# Side-chain replacements in a minibinder for sigma-70 region 4

The target is sigma-70 region 4 type 2 from Bacillota, possibly one domain of a larger protein: MRIEIRGAERLSFRERQVVVLKETGYSTEAIARRLGLAPGTVATLYNRARSKGYEVVIVIDGDPLRLFGEGDEDAPDEGPAGPGGTGADGTEGP

The starting design is a 65-residue minibinder: SNFEKFYKKQKKKLKRVLKELFKELKEKGMSKRQEKFFFKMLKKDIRELREAVRRFMERVEEKEQ

Computed backbone of the complex, before any changes:
């Protein structure tokens, strides 16, 4: 399981830096100081990133069919098949 | 702290999505066994989320750009 910023590829390098710091709780002033930018520049970068539509997401590695559990053999219709209906390349994650 | 605020925000998001998924699956005929597995995976996911947030915050704090 990991945290990612979806849509980050649409953001500039500076926009990504501002987004990551902003979303993790840094103030505009702290971000400006850390990045060597004016606070107004930080605000502009953040607003541009917002309009481009980034999202903080939780990435869960694994097969979606793992929700059916650890392969309980009590399930007569499900037991013999196993997770044969696995989505695309969604094997169990790392 | 920034960690706790960010973690609580992500935890709330994850719980909301999992609750909606549970509701959808239950309406479509979820067995008791499937309910138990869902609950077990939900607990595991919540526990793992704390570590994922910790790793993410450490990477953010290590970058002194």

The site combines nonpolar target residues, including M1, I3, V20 and I58, with polar ones such as E23, T24 and R34. The binder meets it with two helices, presenting F6, K9 and K13 from the first and a row including L49, V53, F56 and V60 from the second.

Every structure and every effect on binding here comes from computation, with nothing measured experimentally. Each candidate is compared with the parent sequence, meaning the best design so far.

## 1. What does L14M do in the first helix?

Result: The replacement is computed to be neutral, and the parent sequence stays. Leucine only grazes the target's I58 and I60, while methionine rests against M1 and I58. Binder A52 meanwhile loses contact with target R2, which may offset the added packing.

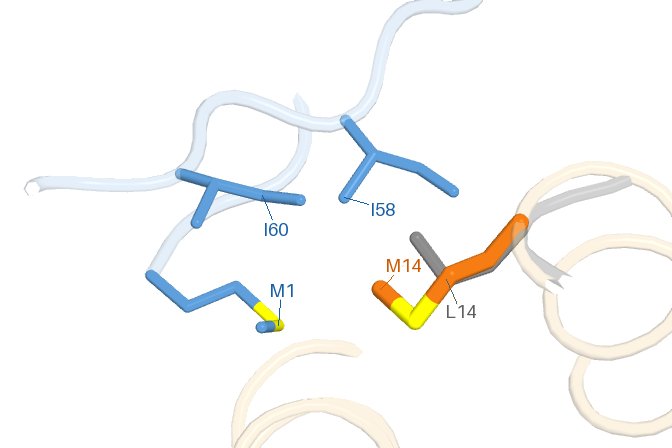
L14M beside target M1, I58 and I60, with the old side chain gray, the new one orange and target residues blue. Each close-up shows one of several predicted models, with close polar atoms joined by dashes; the text follows the consensus of the predictions, so the two can differ.

## 2. Does reversing a charge with R33E matter?

Result: Predicted binding is essentially unchanged, so R33 stays. This second-helix arginine has only a marginal contact with target D72, and glutamate finds no lasting partner. There seems to be little here to lose.

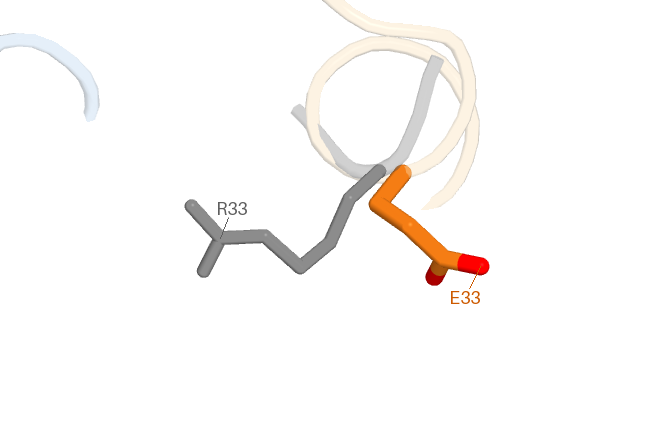
R33E, with no target residue near enough to be drawn.

## 3. How does E64V fare at the end of the second helix?

Result: E64V is computed to be favorable and enters the parent sequence. Glutamate forms a salt bridge with target R34. Valine instead packs against target Q17 and L21, while its backbone hydrogen-bonds to R34.

Binder E61 also takes over the salt bridge and gains a hydrogen bond to target Y26. The likely benefit is new packing with the arginine's charge still paired.

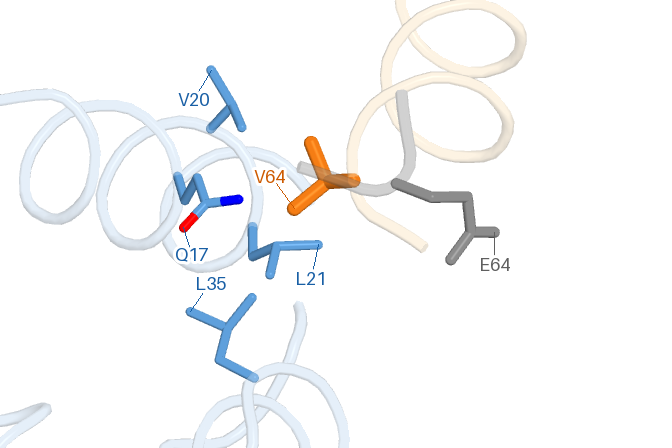
E64V among target Q17, V20, L21 and L35.

## 4. What happens when F6R, F38Y and V64L are combined?

Result: The combination is computed to be strongly unfavorable and is dropped. In the parent sequence, F6 lies against target I3, E23, T24 and V56, F38 against target F68, and V64 against target Q17 and L21.

The candidate cannot be placed reliably on the target, so its contacts are unknown. Putting a charge into F6's partly nonpolar surroundings is a plausible cause, but the replacements cannot be judged separately.

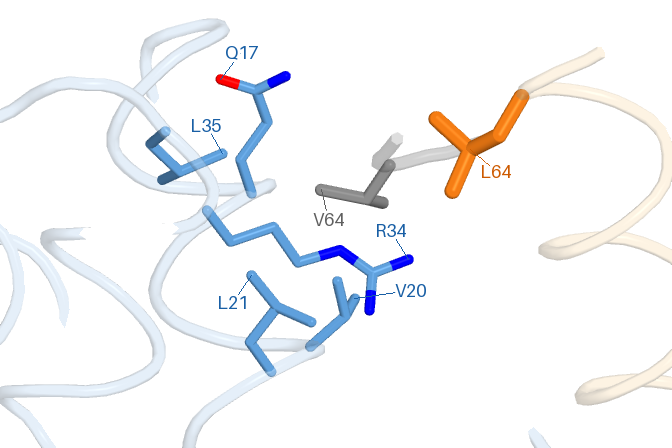
V64L overlaid on the parent sequence's pose, near target Q17, V20, L21 and R34.

## 5. What comes of trading a ring for an amide in F56Q?

Result: This single replacement is computed to be highly unfavorable, and F56 stays. From the second helix, phenylalanine spans the target's strand residues I3 and I5 and its helical T24. With glutamine, no trustworthy bound arrangement emerges. A flexible, polar side chain probably cannot substitute for the ring's broad hydrophobic face.

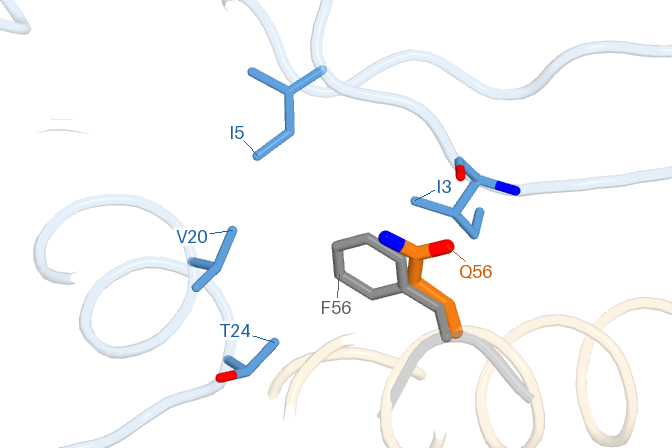
F56Q overlaid on the parent sequence's pose, with target I3, I5, V20 and T24.

## 6. How do K13L, R33K and E61Y act together?

Result: They are computed to be very unfavorable and are not carried forward. Leucine gives up K13's hydrogen bond to the backbone of target V56. Y61 packs against target Y26 and still hydrogen-bonds to it, but lacks E61's links to target R34, including the salt bridge. K33 picks up contact with target E73.

The lost polar interactions probably outweigh the new packing, though no single replacement can be blamed.

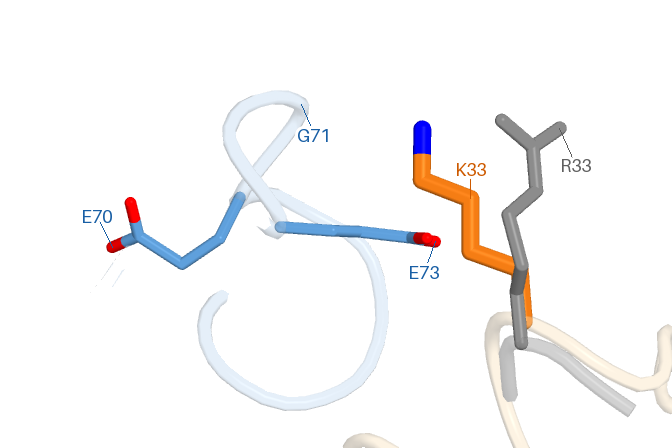
R33K near target E70, G71 and E73.

## 7. What is the effect of F37R in the second helix?

Result: It is computed to be neutral, leaving the parent sequence as it is. Phenylalanine's packing against target L67 gives way to a salt bridge with target D72, and binder V64 adds packing against target R34. This stretch of the target offers both nonpolar and acidic partners, apparently of similar value.

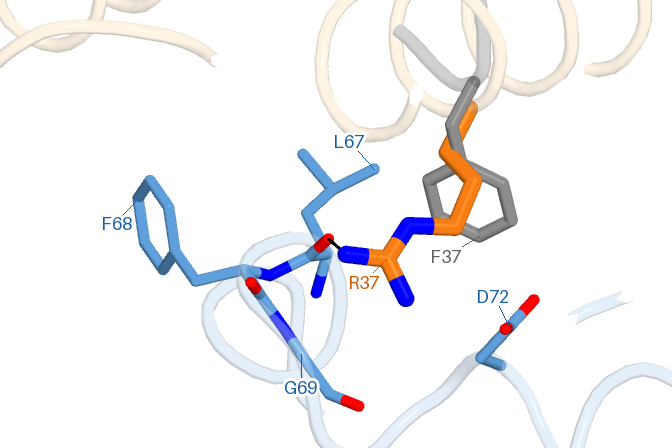
F37R with target L67, F68, G69 and D72.

## 8. What does K63F change near the binder's C-terminus?

Result: K63F is computed to be favorable and joins E64V in the parent sequence. Lysine has no persistent contact, whereas phenylalanine settles against F13, R16 and Q17 on a target helix. A ring can pack against another ring and against the carbon stems of long polar side chains, so the gain probably comes from enlarging the interface.

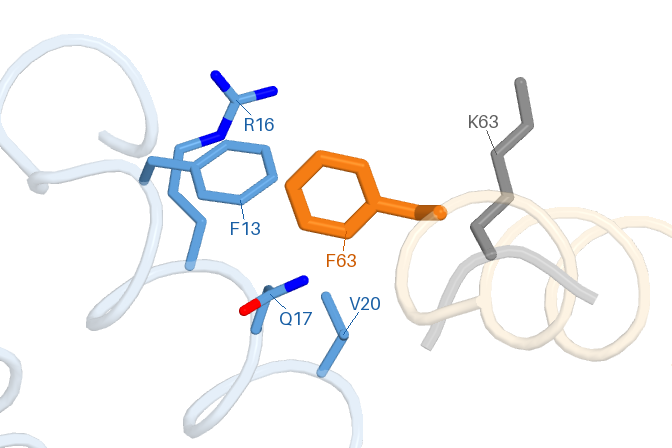
K63F beside target F13, R16, Q17 and V20.

## 9. Does K44R make a difference?

Result: The candidate is computed to be about level with the parent sequence and is set aside. Neither side chain engages the target steadily from this second-helix position. The binder shifts, with M41 gaining contact with target P64 and F38 losing target L67, in what appears to be an even trade.

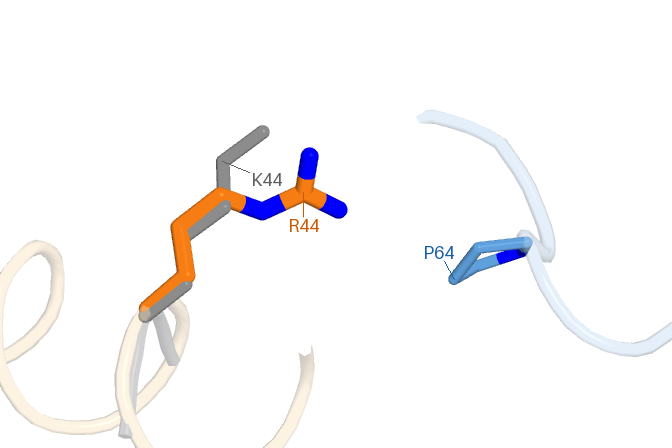
K44R and target P64.

## 10. What follows from shortening a side chain with K36A?

Result: The computed effect is negligible, and K36 is retained. Neither lysine nor alanine holds on to the target from this spot in the second helix, which likely explains the indifference.

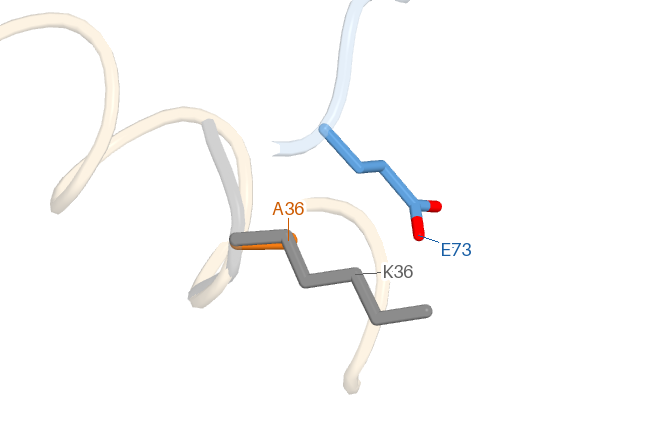
K36A and target E73.

## 11. What do V17M, R33K and L42R do as a group?

Result: The group is computed to be favorable, and all three pass into the parent sequence. In the first helix, M17 reaches target I58, which valine does not, and binder K13 and L14 now pack there too. In exchange, binder L49 loses its packing on I58, as does E48 on target M1.

Positions 33 and 42 in the second helix have no stable target contact before or after. Closer packing around I58 is a reasonable explanation, but V17M is not tested alone.

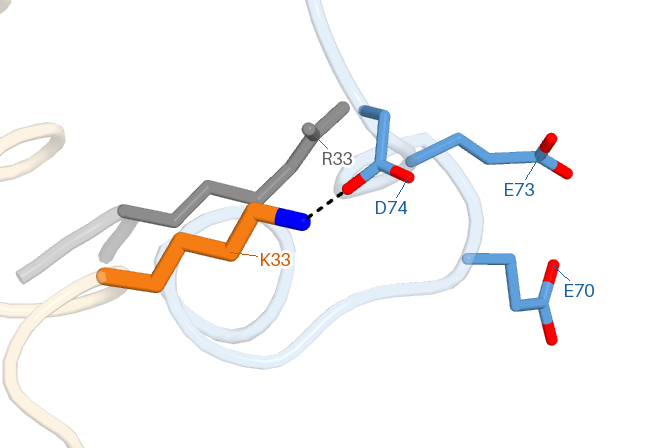
R33K with target E70, E73 and D74.

## 12. How does a candidate with Q34V, E48D and F56W compare?

Result: It is computed to be unfavorable by a wide margin and is discarded. V34 keeps glutamine's contact with target F68, and D48 packs against target M1, which E48 only skims. W56 retains target I3 and I5, adds V20 and hydrogen-bonds to T24.

Elsewhere, binder M17 loses target I58 and binder V53 loses target I3. The larger ring may push neighboring contacts apart, although the other replacements could contribute.

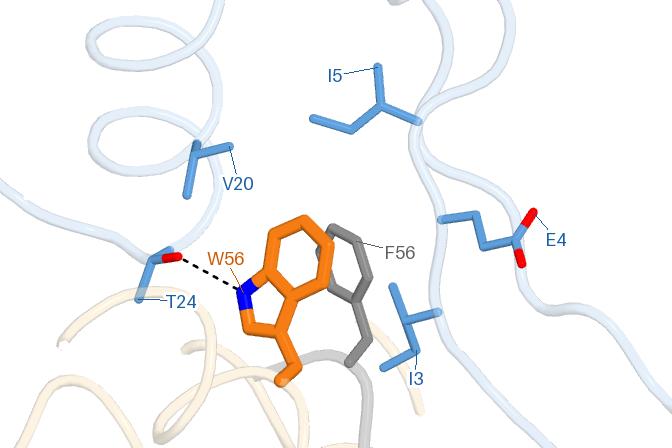
F56W among target I3, I5, V20 and T24.

## 13. Does adding a hydroxyl through A52S matter?

Result: A52S is computed to be neutral and is not kept. Both residues pack against target M1 from the second helix. Serine adds a hydrogen bond to M1's backbone, and binder Q34 gains contact with target L67. The new bond may merely repay the cost of taking polar groups out of water.

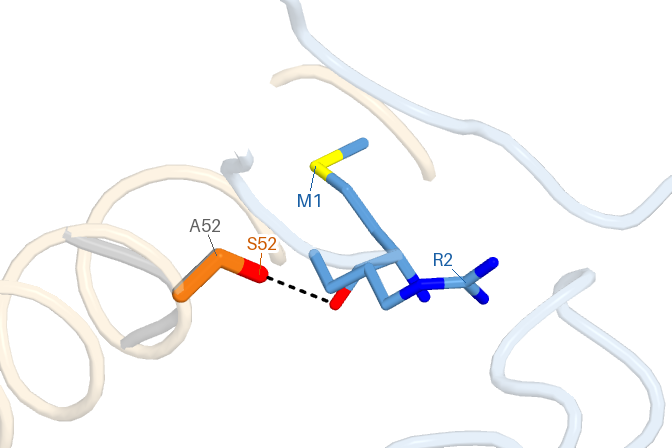
A52S next to target M1 and R2.

## 14. What does E48D do alone?

Result: Predicted binding hardly moves, so E48 stays. Either acidic side chain just brushes target M1. This suggests that the penalty in candidate 12 comes from F56W, Q34V or the combination.

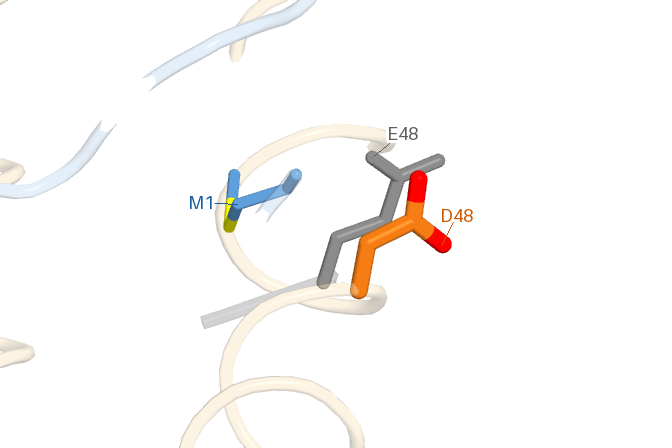
E48D next to target M1.

## 15. What is the joint effect of F6Y, Q10E and F56L?

Result: The set is computed to be strongly unfavorable, and the parent sequence stands. There, F6 and F56 both pack against target I3 and T24, while Q10 lightly touches target I3, V56 and I58.

The candidate's placement is too uncertain to assign contacts. A smaller side chain at 56, an added hydroxyl at 6 or a charge near nonpolar residues at 10 could each disturb this patch.

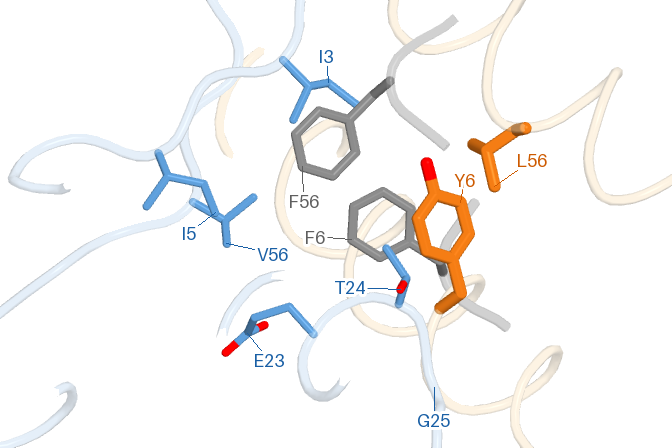
F56L and F6Y overlaid on the parent sequence's pose, with target I3, I5, E23, T24 and V56.

## 16. How does the first helix respond to L14V?

Result: L14V is computed to be very unfavorable, so leucine remains. Valine still touches target I58, but binder K13 and M17 both lose their packing there.

Valine is shorter, branches close to the backbone and suits helices less well than leucine or methionine, so it may unsettle the cluster. That would fit the neutral L14M, although candidate 1 has a different parent sequence.

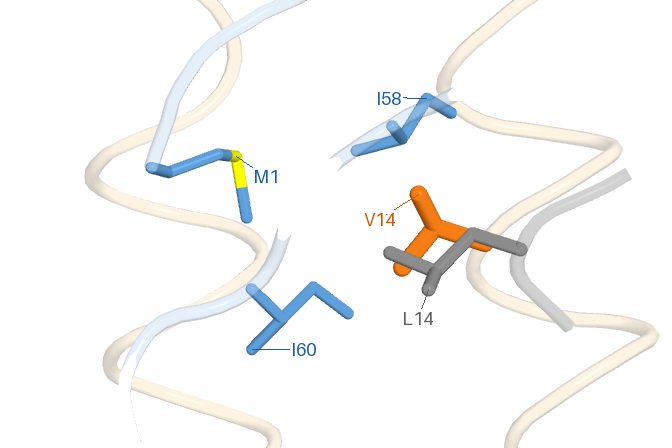
L14V beside target M1, I58 and I60.

## What does this target want from a binder?

The best design is candidate 11, which carries V17M, R33K, L42R, K63F and V64 in place of E64, and is computed to be far more favorable than the start: SNFEKFYKKQKKKLKRMLKELFKELKEKGMSKKQEKFFFKMRKKDIRELREAVRRFMERVEEFVQ

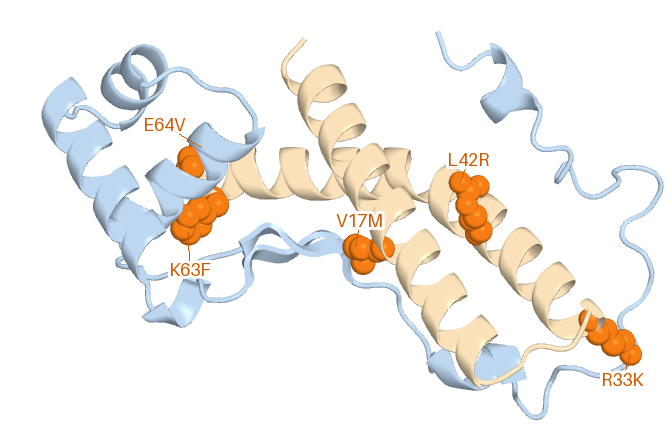
The final complex, with the target pale blue, the binder pale orange and side chains that differ from the start as orange spheres.

The predictions favor a hydrophobic center, with binder F56 and F6 covering target I3 and T24. Every candidate that alters either fares much worse, though only F56 is tested alone. They also favor long nonpolar side chains beside target I58, as L14 and M17 provide. At the end of the second helix, they prefer an aromatic ring at 63 against target F13, R16 and Q17, and valine at 64 against target Q17 and L21.

Around this packing, the best model pairs binder K9 with target E23, K13 with the backbone of target V56, and E61 with target Y26 and R34. Binder positions 33, 36, 37, 44, 48 and 52 tolerate the single replacements tried, and a new salt bridge or hydrogen bond there brings no predicted gain.

The predictions argue most directly against glutamine at 56 and valine at 14. Combined replacements also suggest caution about resizing F56, making F6 more polar, or removing the charges at 13 and 61.